Engineer: The target is the YEATS domain of Arabidopsis thaliana transcription initiation factor TFIID subunit 14b.

Target sequence: KLKDIEISVPIVYGNVAFWLGKKASEYQSHKWAVYVRGATNEDISVVVKKVVFQLHSSFNSPTRVIEEPPFEVSESGWGEFEIAMTLHFHSDVCDKPLSLYHHLKLYPEDESGPLTMKKPVVVESYDEIVFPDPSESFLARVQNH

Starting minibinder: LNIFIYIRPKGQKPSDKEIKRIISAFIEFYASLGLGESEYAEHFKKLVKEIRSGNFKRYYLEN

This is the structural model for those sequences.
Amino acid sequence: KLKDIEISVPIVYGNVAFWLGKKASEYQSHKWAVYVRGATNEDISVVVKKVVFQLHSSFNSPTRVIEEPPFEVSESGWGEFEIAMTLHFHSDVCDKPLSLYHHLKLYPEDESGPLTMKKPVVVESYDEIVFPDPSESFLARVQNH
Amino acid sequence: LNIFIYIRPKGQKPSDKEIKRIISAFIEFYASLGLGESEYAEHFKKLVKEIRSGNFKRYYLEN
Repeated sequence: KLKDIEISVPIVYGNVAFWLGKKASEYQSHKWAVYVRGATNEDISVVVKKVVFQLHSSFNSPTRVIEEPPFEVSESGWGEFEIAMTLHFHSDVCDKPLSLYHHLKLYPEDESGPLTMKKPVVVESYDEIVFPDPSESFLARVQNH
Repeated sequence: LNIFIYIRPKGQKPSDKEIKRIISAFIEFYASLGLGESEYAEHFKKLVKEIRSGNFKRYYLEN
């Protein structure tokens, strides 16, 4: 009865970035946040135990472990780089982590002129995490949440 | 019930109802970030098209 079904968790991950305006400097031009969220803004901590964000080595404590929602990291800077996000799941869900990769985006691609440089940036990916043939305990966890 | 995690037959694509909920949630999220419609519209349109067409990854995890 648990066979031939799957639990699907739709997720969105990526970043938003805002130019700092009057506070901008050559070393901190933007503030930004990178995140993993449920596609309907739900609390994915029913499935996800923690998310480990790997930032560029130039950041203090570049390995950021977020153990409760919101699963996000906020920083300021000027550089664009790849961020790894490793999702760890509860033991009754899955003992294998999932790594996602996002290229941090601060600067609009179609920028021309000063007003375009001030526009916020949002770049996201939509994907599904799929658990085939879930255990009864996993199903109970989802149904009881 | 407000189920945001889907229990489905294997291989089934999101329903129109599920997609509508996702679309509404995107707008709510962008508004919470202080973004105006013109600031997210192009990204949102592209993302919605990808979701409706099934052009996204499915990460299969077993235990």

Analyst: All structures and binding effects here are computed estimates that still need experimental confirmation.

Engineer: Would you keep the binder substitution Y60Q or drop it?

Analyst: Either way; predicted binding doesn't shift. Both side chains lie against target V130 from the binder's second strand, so the aromatic ring seems dispensable. The starting design remains the parent, the best so far and the basis for the next round.

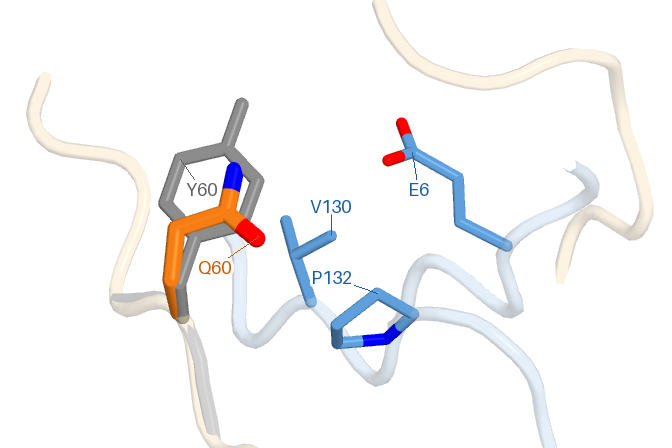
Y60Q near target E6, V130 and P132, with the old side chain gray, the new one orange and target residues blue. Throughout, dashed lines are the polar contacts of just the one model drawn; the text goes by what most predictions agree on, which may be fewer bonds.

Engineer: Do F4S, E28Q and E50A together make it a weaker binder?

Analyst: Not weaker; slightly stronger in the prediction, so all three carry forward. In the binder's opening loop, F4 rests against target T40 and E42, while the small, polar serine hydrogen-bonds to T40. In the binder's helices, position 28 only grazes target N41 and position 50 has no lasting contact, before or after. The new bond may help, but no substitution is isolated.

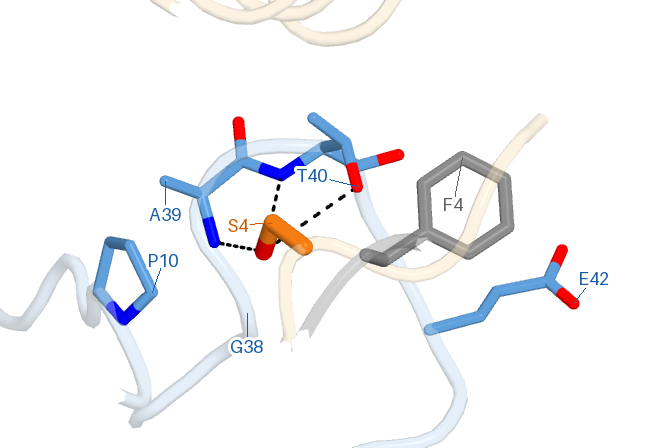
F4S near target P10, T40 and E42.

Engineer: Does R8H gain or lose affinity compared with the parent?

Analyst: Neither; modelled affinity is conserved, and the parent stays. Histidine loses arginine's hydrogen bond to target S8 but keeps the first strand's backbone pairing with target E6, which may matter more.

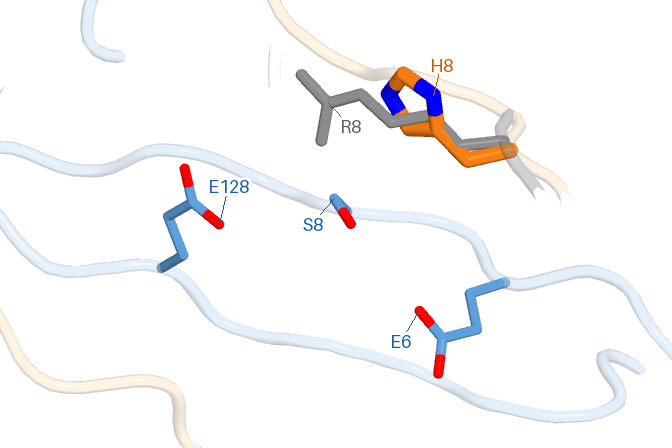
R8H near target E6, S8 and E128.

Engineer: Would Y59H outcompete the parent for the target?

Analyst: Plausibly not; they are predicted to be evenly matched, so Y59 stays. Both rings on the second strand contact target L98, L100 and D127, with backbone bonds to target E128 and V130. Histidine adds a hydrogen bond to D127, but binder F56 and K57 lose their hold on that residue, perhaps cancelling the gain.

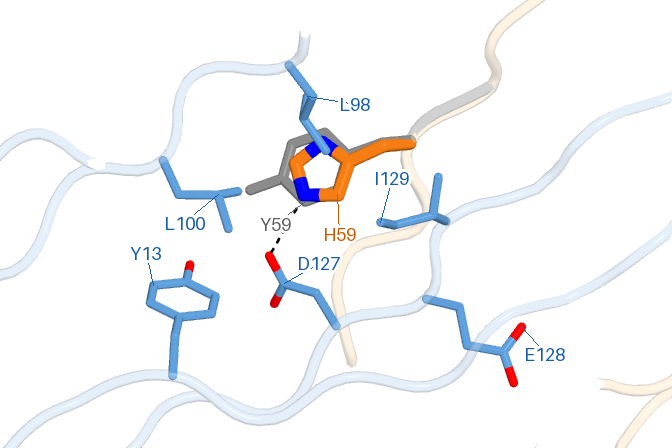
Y59H near target L98, L100 and D127.

Engineer: Suppose I3A and Y6F are introduced. What happens to binding?

Analyst: Little change is expected, and neither is kept. Binder I3 only brushes target T40, whereas A3 makes a backbone hydrogen bond to target E42. On the first strand, F6 preserves tyrosine's backbone pairing with target S8 and contact with target P10, suggesting the hydroxyl contributes little.

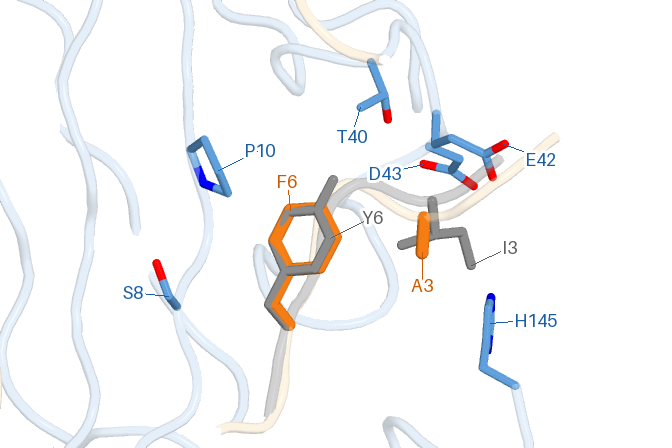
I3A and Y6F near target S8, P10, T40 and E42.

Engineer: Y6L with F56Y: good idea or bad idea for binding?

Analyst: Neither, really. Computed binding holds steady, and the parent stands. Leucine keeps the backbone bond to target S8 but loses target P10. In the loop before the second strand, Y56 still meets target Y126 and E128 but leaves D127. These lost contacts carry no evident net cost.

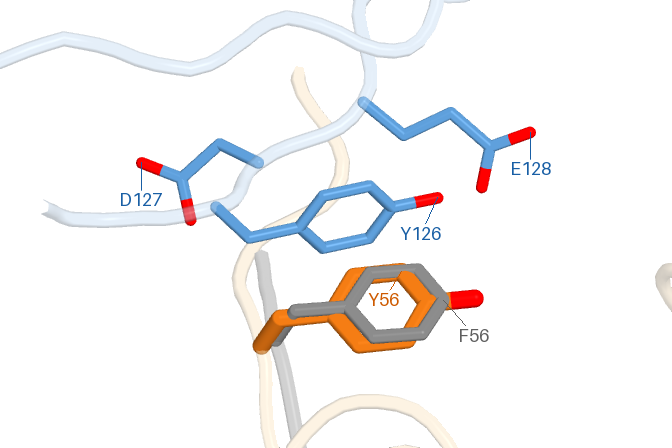
F56Y near target Y126, D127 and E128.

Engineer: Would you keep or drop Y59H combined with E62D?

Analyst: Either way; predicted binding is about level, so the parent is unchanged. Histidine again bonds to target D127 as binder F56 and K57 let go of it. In the binder's tail, the shorter aspartate retains glutamate's charge, its backbone bond to target K96 and its contact with target P132.

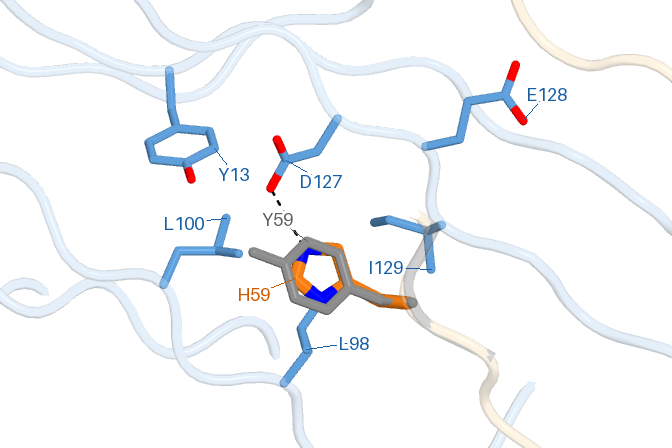
Y59H near target L98, L100, D127 and E128.

Engineer: Does I7L make this a weaker binder?

Analyst: Not weaker, just equivalent in the model, so I7 stays. From the first strand, isoleucine touches L139, V142 and Q143 on a target helix. Leucine keeps L139 and meets the target's own I7 instead of the other two. This largely nonpolar patch apparently accepts either shape.

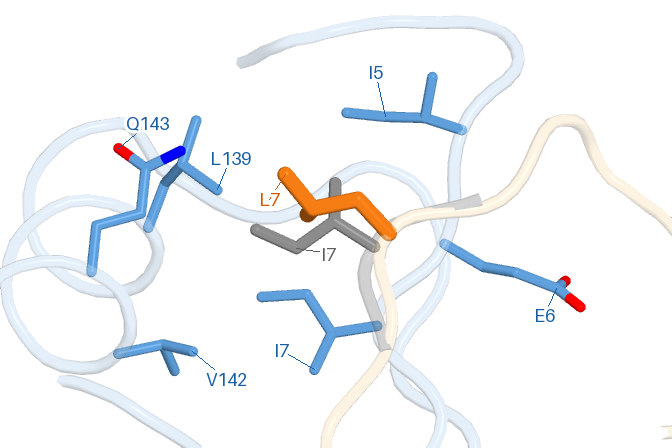
Binder I7L near target I7, L139, V142 and Q143.

Engineer: Explain whether I5V gains or loses affinity against the parent.

Analyst: It gains predicted affinity and becomes the parent. Valine, one carbon smaller, sits in the opening loop against target V9 and V142, just as isoleucine does. Elsewhere, binder I22 gains target P10 and binder F29 gains target N41, while other contacts lapse. The smaller residue may let the binder settle better, but its own contacts don't explain the gain.

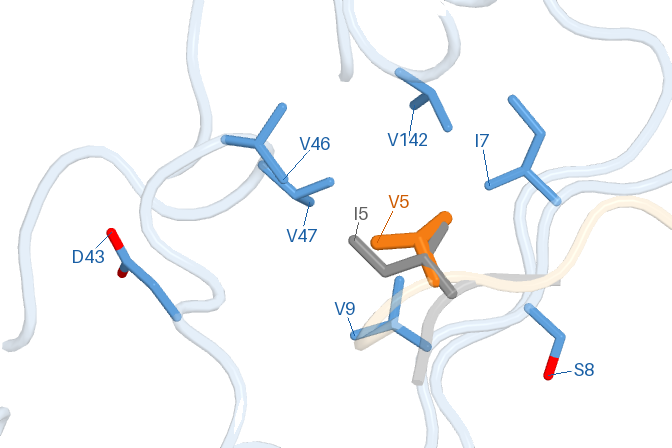
Binder I5V near target V9 and V142.

Engineer: Would Y59H with Y60L outcompete this parent?

Analyst: No, it is predicted to lose by a wide margin and is dropped. Histidine keeps tyrosine's contacts and bonds to target D127, while leucine keeps target V130 and adds P132. Those local additions don't explain the drop. Farther away, binder S4, I22 and F29 lose target E42, P10 and N41 respectively, which may reflect a poorer overall fit.

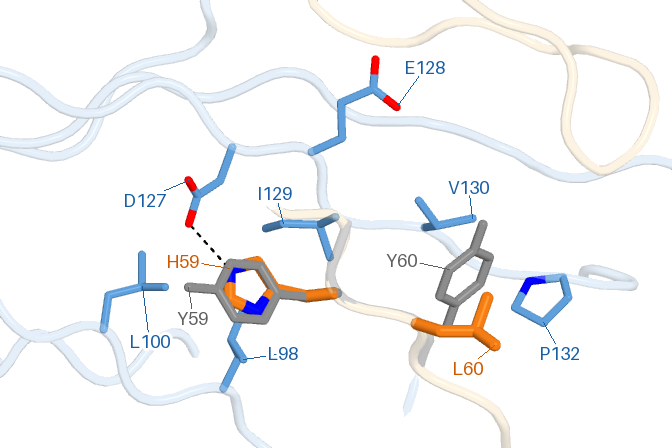
Y59H and Y60L near target L98, D127, V130 and P132.

Engineer: Suppose G11H goes into the binder. What happens?

Analyst: Binding is expected to weaken greatly, so G11 stays. This loop glycine makes a backbone hydrogen bond to target E6. Histidine has no stable contact, and the binder sits differently on the target. The loop may need glycine's small size or its unusual backbone angles.

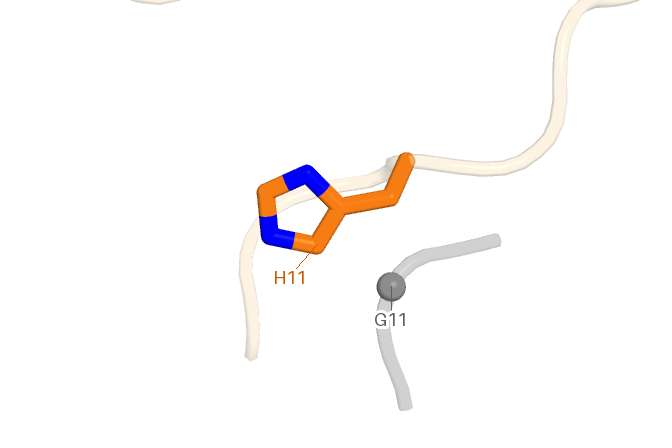
G11H, with the old binder laid onto the new pose and no target residue close enough to draw.

Engineer: H43F plus L47V: good idea or bad idea?

Analyst: Neither; modelled binding holds steady, and the parent stays. Both lie in the binder's second helix. H43 contacts target V122, V123 and E124 and hydrogen-bonds to E124; phenylalanine cannot make that bond and meets target V121 and V122. The shorter V47 gives up target E124 and merely skims Y126. This stretch seems tolerant.

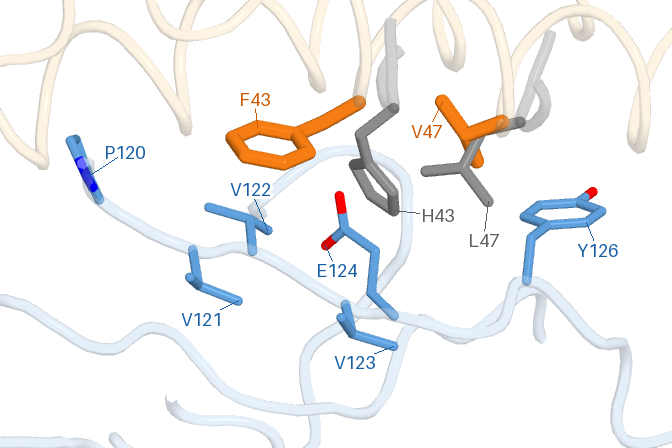
H43F and L47V near target V121, V122, E124 and Y126.

Engineer: Would you keep or drop Y59H alone on the current parent?

Analyst: Drop it; predicted binding suffers. Histidine again keeps the local contacts and bonds to target D127, but binder S4, I22 and F29 lose the same contacts as in the round with Y60L. Y59H is neutral before I5V and harmful after it, so its effect appears to depend on the background. The larger loss with Y60L suggests leucine adds harm, at least beside H59.

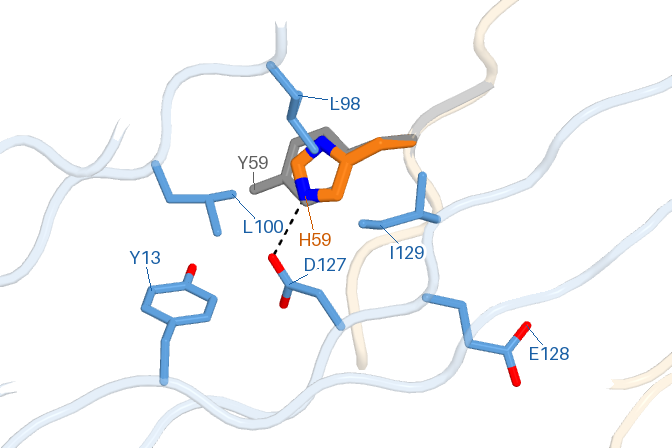
Y59H near target Y13, L98, L100 and D127.

Engineer: Do H43P and K57P make the binder weaker?

Analyst: Not weaker; predicted to be stronger, in fact, and both enter the parent. P43 keeps only target V122, while binder K46 gains a bond to the backbone of target E124. Just before the second strand, P57 loses lysine's backbone bond to target D127 but still touches it and pairs with target E128. Proline restricts the backbone and might favor the bound shape, though neither substitution can be credited alone.

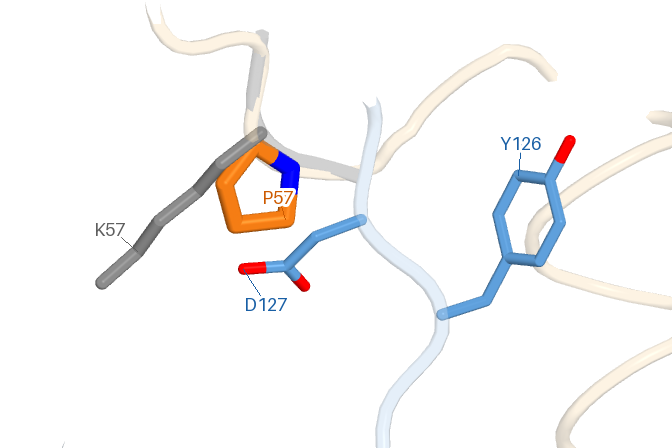
K57P near target Y126 and D127.

Engineer: Does N63E gain or lose affinity?

Analyst: Neither; computed affinity is conserved, and N63 stays. The terminal asparagine has a backbone bond to target K1 and rests on target C94 and D95. Glutamate makes only glancing contacts around target S91 to D95 and S135, so this end probably contributes little.

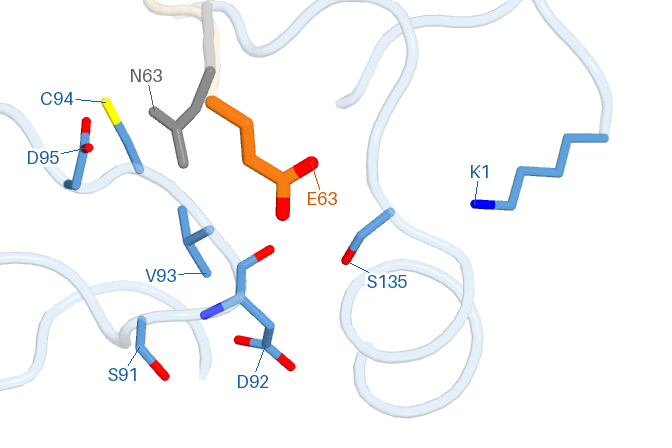
N63E near target K1, C94, D95 and S135.

Engineer: Which design comes out best overall?

Analyst: The one carrying F4S, I5V, E28Q, H43P, E50A and K57P, predicted to bind far better than the start.

Final sequence: LNISVYIRPKGQKPSDKEIKRIISAFIQFYASLGLGESEYAEPFKKLVKAIRSGNFPRYYLEN

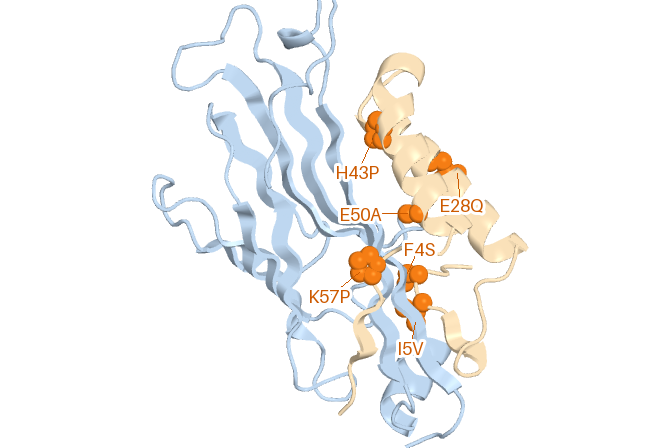
The final complex, with the target pale blue, the binder pale orange and side chains that differ from the start as orange spheres.

Engineer: What does this target want from a binder?

Analyst: The predictions favor backbone pairing along two target strands: binder Y6 and R8 with target S8 and E6, and binder P57, Y59 and L61 with target E128 and V130. Hydrophobic side chains flank that pairing. Binder V5 and I7 cover target V9, L139 and V142, while binder Y59 and L61 cover target F89, L98, L100, I129 and F131. From the first helix, aromatic F26, F29 and Y30 meet target Y126, Y35 and E124 respectively. Positive binder residues R8, K10, R21 and R58 form salt bridges with the target's acidic E128, D133 and E42.

Within the binder, the predictions favor valine at 5, prolines at 43 and 57 together, and, slightly, S4 with Q28 and A50. They tolerate the substitutions tried at 6, 7, 8, 62 and 63. They argue against histidine in place of G11 and, once V5 is present, histidine at 59, especially with leucine at 60, despite its added hydrogen bond.